# Substitutions in a minibinder against a Streptomyces NUDIX hydrolase

The target was a NUDIX hydrolase from Streptomyces.

Target sequence: MHTTHVLPSAVDRRVYLLLLDDENRLMLCGGCCNGWTVPQVLLEPGVDFQEGAVRHLARRFRIENPRFGSVYGIHETSESDCWERGHHTVSRILIVRINAQEAASFRWMSGSHTMWGINQLTSRHQEISPEGVALLVSGYVEGWLPDGPVSFR

Starting minibinder, 92 residues: HKKWYFLTITDLDGNPFHYALAHAPLEDLINVSIESAEDLHRMQPEVVDEEEAEALSEELRDWEGDAVDIEIDGDRVTITVGGYRYIFQVVL

Modelled complex:
Amino acid sequence: MHTTHVLPSAVDRRVYLLLLDDENRLMLCGGCCNGWTVPQVLLEPGVDFQEGAVRHLARRFRIENPRFGSVYGIHETSESDCWERGHHTVSRILIVRINAQEAASFRWMSGSHTMWGINQLTSRHQEISPEGVALLVSGYVEGWLPDGPVSFR
Amino acid sequence: HKKWYFLTITDLDGNPFHYALAHAPLEDLINVSIESAEDLHRMQPEVVDEEEAEALSEELRDWEGDAVDIEIDGDRVTITVGGYRYIFQVVL
Repeated sequence: MHTTHVLPSAVDRRVYLLLLDDENRLMLCGGCCNGWTVPQVLLEPGVDFQEGAVRHLARRFRIENPRFGSVYGIHETSESDCWERGHHTVSRILIVRINAQEAASFRWMSGSHTMWGINQLTSRHQEISPEGVALLVSGYVEGWLPDGPVSFR
Repeated sequence: HKKWYFLTITDLDGNPFHYALAHAPLEDLINVSIESAEDLHRMQPEVVDEEEAEALSEELRDWEGDAVDIEIDGDRVTITVGGYRYIFQVVL
């Protein structure tokens, strides 16, 4: 028997949430690895991307009526190993507009967080994971990205 | 020495149908465009008749024989390959 390491195909589905306040500042979370990231959730099987985002926003951030931006990112990665099934990750990067009351909930979050405006996002874009977040936000705010999906390559 | 590009993919008549943010060095943009054209060909998930499939295959065959065209105009690089036009604009 030469195939005992074959695992079922695994497709991870992940949502990244770009929480953008009324002053066009993005909420960033401190990572353990010298950088900043954004909230993310790994979706349960069968849960739609938007449904999962809505649930996570309500559960973690007490945001009940989220206002999604008209621009969103899409990204797909895959890893493979000759003797093991690699993970295939499909991601959506969603912009969520938040008001001051919703942003106030960040004071109760564990871990470090910050709010960066467009100038900080673009000048320090290399400190943010996933890469390209700063461009998605700035393109949305500045209006040079068309409505709908934009892929990351 | 990578740059960030806003990429607009159009048909040969200039009608856009896909947008991307690409992080690549200038010298890789041809390969980025070729890989995209190959992916789009494979992803023809809604080709519902043989005539459409044949037309698309014929367009893709054209780039195998030297049908890669590159036009550079300042911060804009336009690459035509595989029946598509790839318009890259430097953004960061």

All structures and binding outcomes here were computed, and no affinity measurement backs them.

## Trial 1: Y19P and H23K

With Y19P and H23K, the binder was predicted to hold the target far more loosely than the parent sequence, here the starting design. Binder loop residue Y19 had rested on target P146 and formed a backbone hydrogen bond with target S151. On the binder's second strand, H23 had hydrogen-bonded to target E131 and, through its backbone, to R153. The variant had no reliable pose, and this trial could not separate the two substitutions.

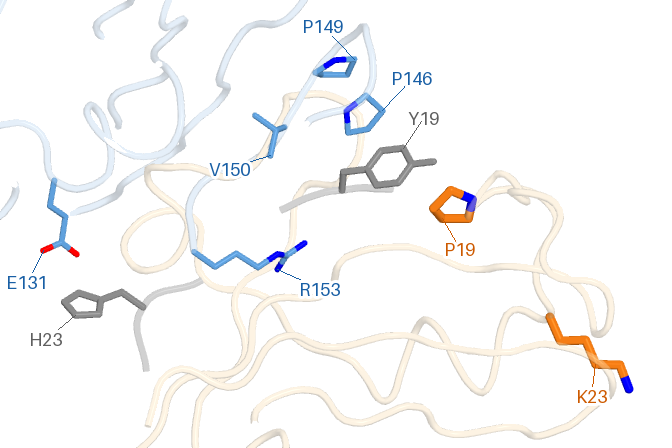
Y19P and H23K on the parent's pose, with old side chains gray, new ones orange, and target E131, P146, P149, V150 and R153 blue. Dashes in these pictures mark polar contacts in a single prediction; the text counts only contacts that most of the models share.

## Trial 2: H23K

Modelling H23K alone suggested much poorer binding, with no dependable placement on the target. Lysine might seem a natural partner for target E131, but its long, flexible chain probably could not reproduce the hydrogen bond made by histidine's compact ring.

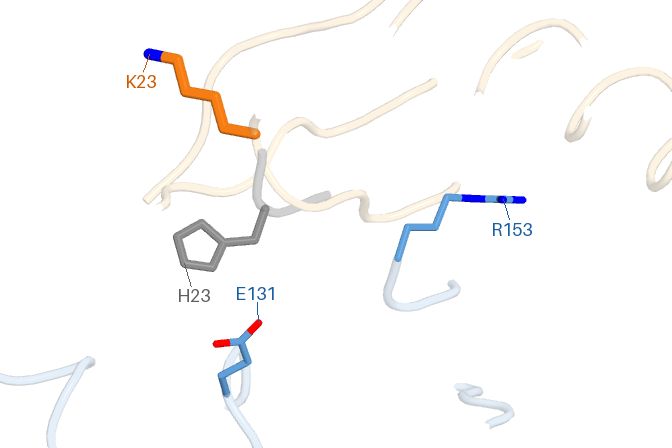
H23K overlaid on the parent's pose, beside target E131 and R153.

## Trial 3: Y19P

Relative to the parent sequence, Y19P alone was predicted to strongly disfavor complex formation. The binder adopted a different pose, in which P19 had no consistent target contact. Proline restricts the backbone, and in this sequence it may have unsettled the loop leading into the second strand.

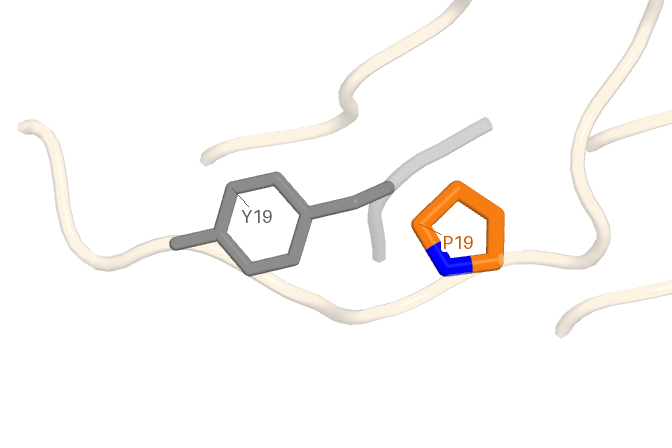
Y19P with the parent laid onto the new pose, and no target residue near enough to draw.

## Trial 4: L7H and A20S

For the variant with L7H and A20S, computed binding strength fell sharply. Binder L7, on the first strand, had only grazed target R153, while A20, on the second, had lain against target S151 and R153. No convincing complex emerged. Both substitutions added polarity, and either could have disturbed local packing.

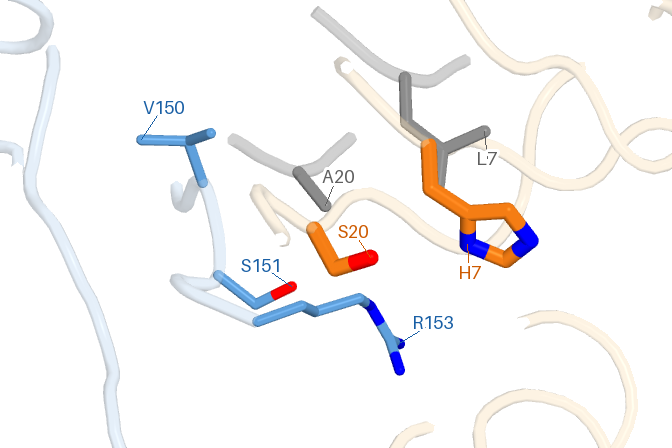
L7H and A20S overlaid on the parent's pose, with target V150, S151 and R153.

## Trial 5: Y19E

The Y19E variant was a far weaker predicted binder than the parent sequence and had no well-defined pose. Glutamate put a negative charge where tyrosine had covered target P146, a nonpolar surface that probably offered little to offset the loss of surrounding water.

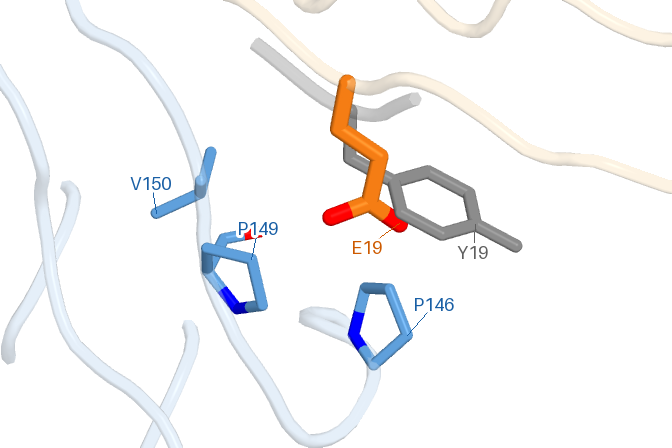
Y19E overlaid on the parent's pose, near target P146, P149 and V150.

## Trial 6: I9V and A22S

After I9V and A22S, the binder was expected to grip the target much more loosely. Binder I9, on the first strand, had made no lasting target contact, and A22, on the second, had only brushed target R153. Those sparse contacts did not explain why the pose became uncertain, or which substitution was responsible.

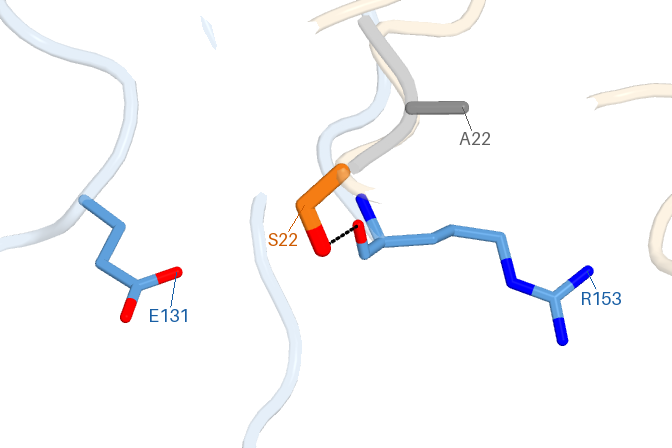
A22S with target E131 and R153.

## Trial 7: A20F and L21F

Evaluating A20F with L21F suggested poorer binding. Binder F20 still touched target S151 and R153. F21 kept leucine's packing against target L135, W144, V150 and F152 and its backbone hydrogen bonds to S151 and R153, and it also reached L145. However, binder H23 lost its hydrogen bonds to both E131 and R153. The added bulk of one or both rings may have displaced the end of the strand, costing more than the new contact returned.

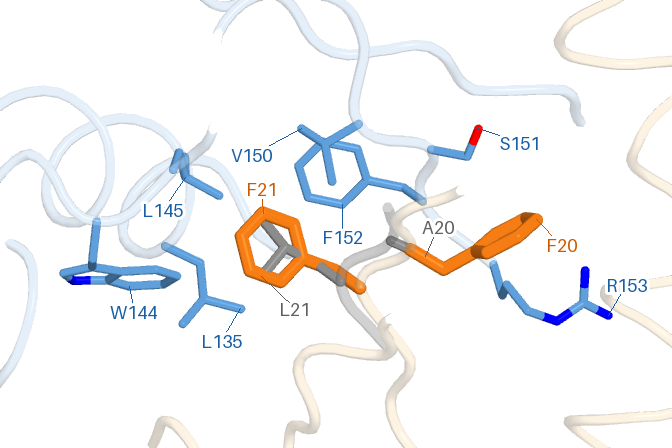
A20F and L21F among target L135, W144, L145, V150, S151, F152 and R153.

## Trial 8: I9Y

I9Y appeared in the prediction to work heavily against complex formation, leaving no trustworthy pose. Binder I9 had not steadily touched the target, so lost contacts were no explanation. A large ring may instead have disturbed the binder's own packing.

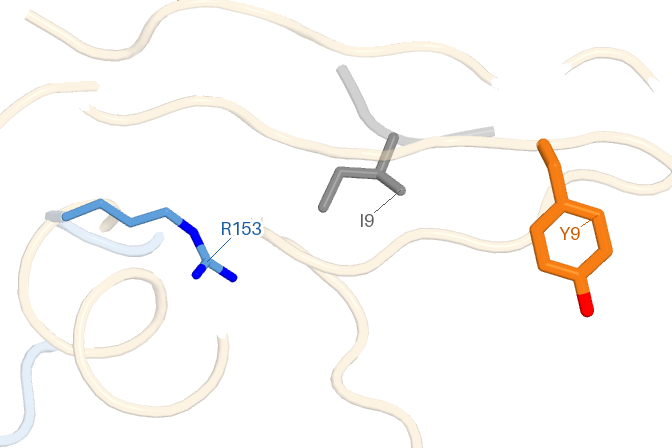
I9Y overlaid on the parent's pose, with target R153.

## Trial 9: A22I

For A22I, predicted binding strength stayed about the same, and the parent sequence was retained. Binder I22 packed against target R153, which alanine had scarcely reached, but binder A20 lost its own contact with that arginine. The gain and loss may have cancelled.

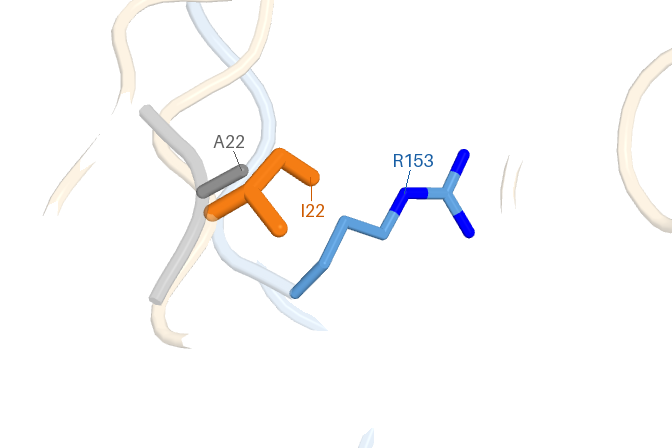
A22I beside target R153.

## Trial 10: W4R

Set against the parent sequence, W4R was a much weaker binder in the model, with no settled pose. Binder W4, on the first strand, had covered target E131, G132 and L135. Arginine could in principle pair with E131, but it probably made a poor replacement for a broad, flat ring over glycine and leucine.

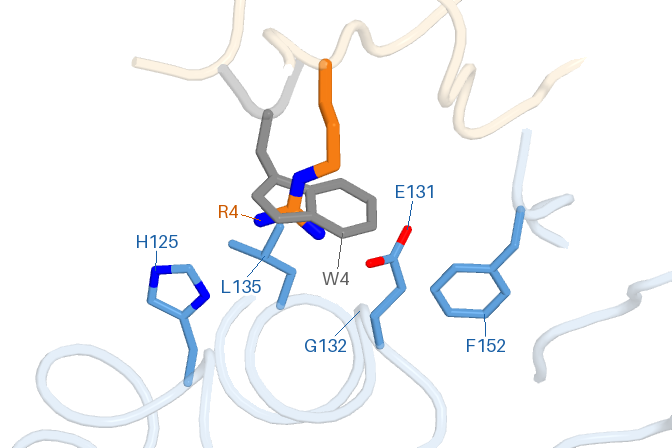
W4R overlaid on the parent's pose, with target H125, E131, G132, L135 and F152.

## Trial 11: L21F and L92Y

With L21F and L92Y, the predicted hold on the target was far looser, and the binder could not be placed reliably. Binder L21 and L92, the last residue of the fifth strand, had both touched target L135, and L92 had also met H125. Two larger rings may have crowded this patch, although neither was tested alone.

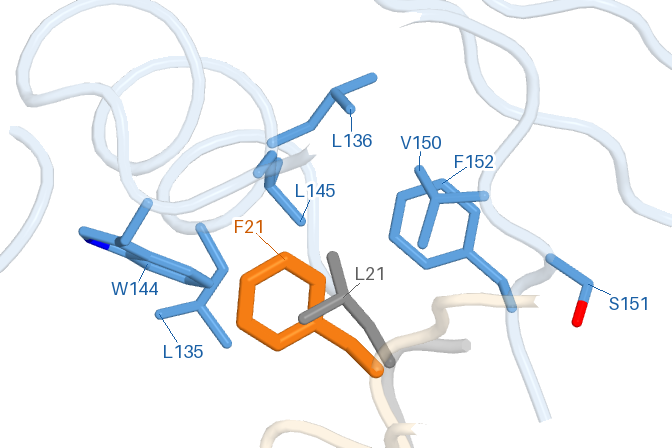
L21F overlaid on the parent's pose, among target L135, L136, W144, L145, V150, S151 and F152.

## Trial 12: V91Q

The calculation for V91Q pointed to much poorer binding. Binder V91, on the fifth strand, had nestled against target L135 and W144. The variant took another pose, with Q91 making no persistent target contact. A polar amide was probably ill suited to those hydrophobic neighbors.

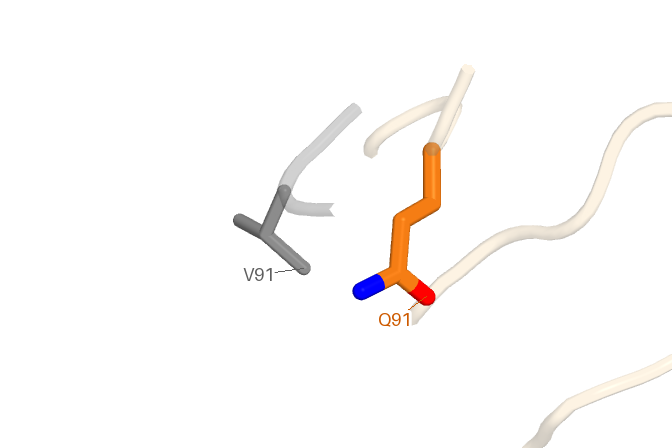
V91Q with the parent laid onto the new pose, and no target residue near enough to draw.

## Trial 13: L21I

Relative to the parent sequence, L21I was predicted to make complex formation far less favorable. Binder I21 kept target L135, V150 and F152 and both backbone hydrogen bonds, but no longer reached W144. Binder H23 also lost its backbone bond to target R153. Isoleucine is leucine's isomer but branches nearer the backbone, so shape seemed to matter here as well as hydrophobicity.

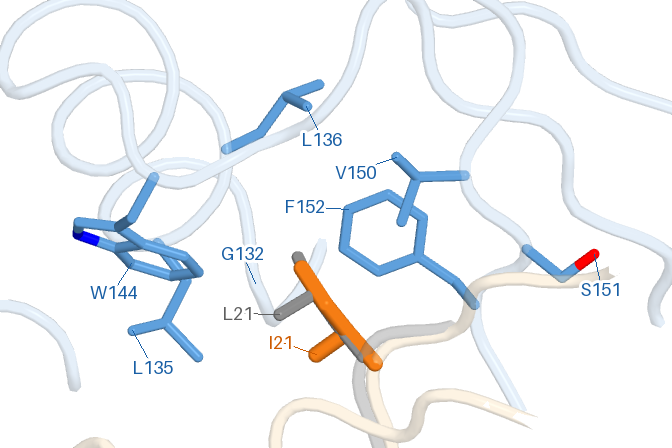
L21I among target G132, L135, L136, W144, V150, S151 and F152.

## Trial 14: A22D

For A22D, modelled binding strength dropped steeply, and no credible pose remained. Binder A22 had lightly touched target R153, yet an opposite charge brought no benefit. Aspartate is a poor strand former and may also have been repelled by target E131.

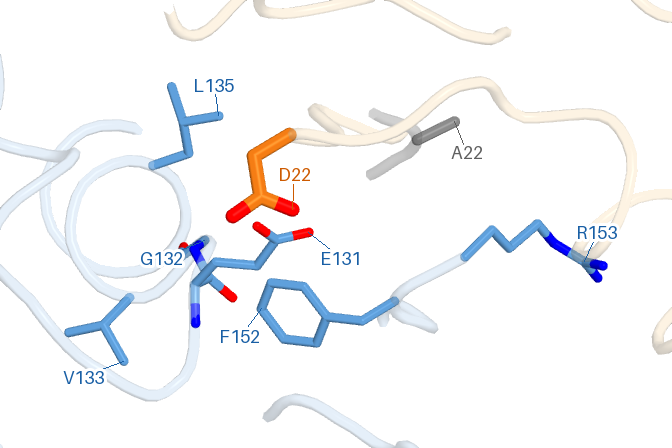
A22D overlaid on the parent's pose, with target E131, G132, V133, L135, F152 and R153.

## Trial 15: H18R

The H18R variant was a far weaker predicted binder, without a clear pose. Binder loop residue H18 had made no stable target contact, so the contacts left this unexplained. Repulsion from target R153 was one possibility.

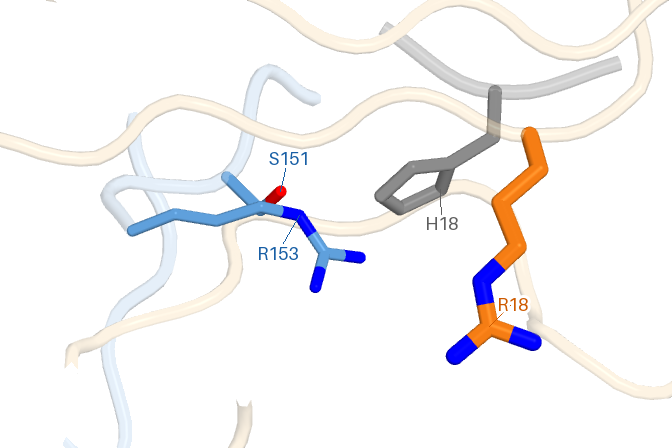
H18R overlaid on the parent's pose, near target S151 and R153.

## Trial 16: H1S and Y86F

After H1S and Y86F, the binder was predicted to hold the target more tightly, and this variant became the parent sequence. Neither binder position, at the N-terminus or on the fifth strand, steadily touched the target before or after. Elsewhere, binder D39 on the first helix gained a salt bridge to target R153, while binder H23 lost its backbone bond to that residue. The effect was presumably indirect and could not be assigned to either substitution.

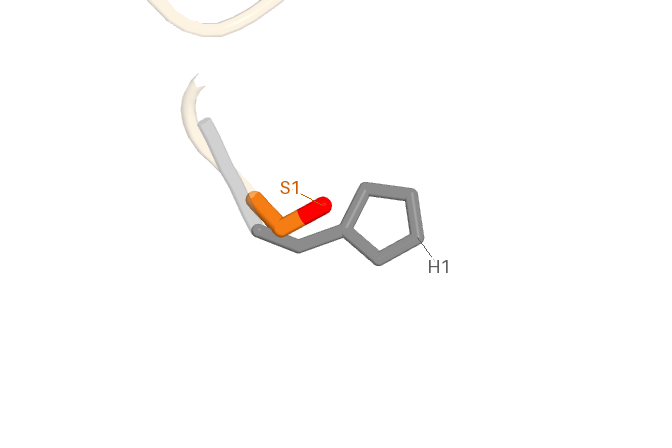
H1S, with no target residue near enough to draw.

## Trial 17: Y19P

Modelling Y19P in the new parent sequence suggested better binding, and the substitution was kept. Binder P19 preserved the contact with target P146 and the backbone hydrogen bond to S151, a bond proline can still accept through its carbonyl, and it added V150. Binder H18 now packed against target P149 and V150 and hydrogen-bonded to S151. Proline may have held the loop in a shape that fitted this surface. The same substitution had fared very poorly in trial 3, so its effect depended on H1S, Y86F or both.

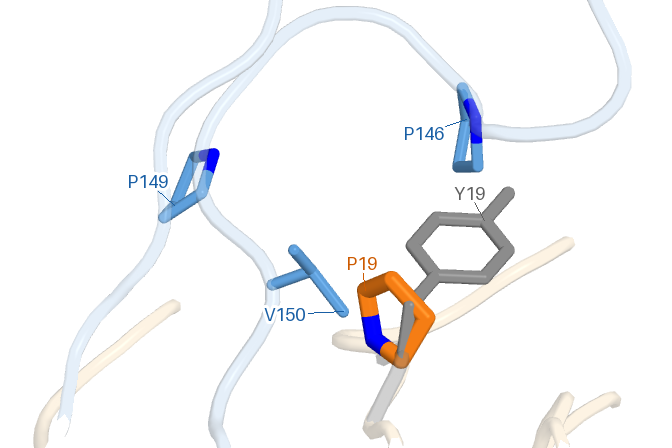
Y19P with target P146, P149 and V150.

## The final design

The best design carried H1S, Y19P and Y86F. It was predicted to bind far better than the starting design, with a confidently modelled interface.

Final sequence: SKKWYFLTITDLDGNPFHPALAHAPLEDLINVSIESAEDLHRMQPEVVDEEEAEALSEELRDWEGDAVDIEIDGDRVTITVGGYRFIFQVVL

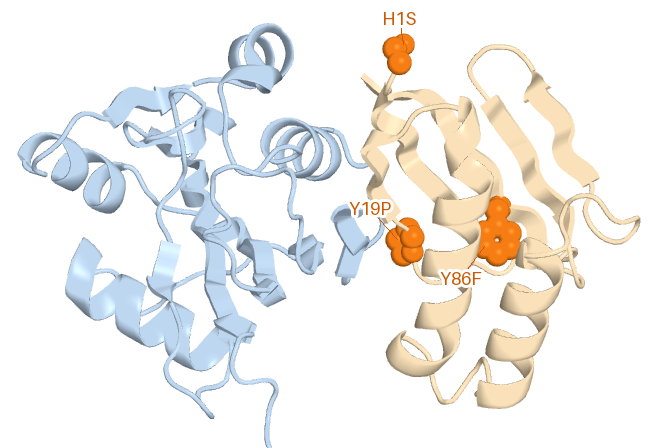
The whole final complex, with the target pale blue, the binder pale orange, and side chains that differ from the start as orange spheres.

## What this target wants from a binder

The predictions favored a binder strand paired with the target's C-terminal strand, through backbone hydrogen bonds from binder P19, L21 and H23 to target S151 and R153. They preferred leucine at binder position 21, against target W144, V150 and F152, and histidine over lysine at 23, facing target E131. Position 20 did best as alanine, though it was never changed alone, and 22 accepted alanine or isoleucine.

Beside this strand, the models favored hydrophobic cover for target L135 and W144. Binder W4 supplied a broad ring over target G132, L135 and F152, and V91 a compact nonpolar side chain against L135 and W144. Binder F6 lay on target W144, L145 and P146, and L92 on H125 and L135.

The binder's H18 and P19 suited the target surface around P146 and P149 to S151, but proline was favored only alongside S1 and F86. In the final model, binder V32, S36 and D39 met target R153 with packing, a hydrogen bond and a salt bridge, respectively, while M43 touched target I74 and P149. These helix positions, like F6, were never varied.

The predictions argued against the charges tried at binder positions 4, 18, 19, 22 and 23, glutamine at 91, isoleucine at 21, tyrosine at 9, and paired aromatic replacements involving 21. They also favored judging each substitution in its full sequence, since residues that never steadily touched the target could change the outcome.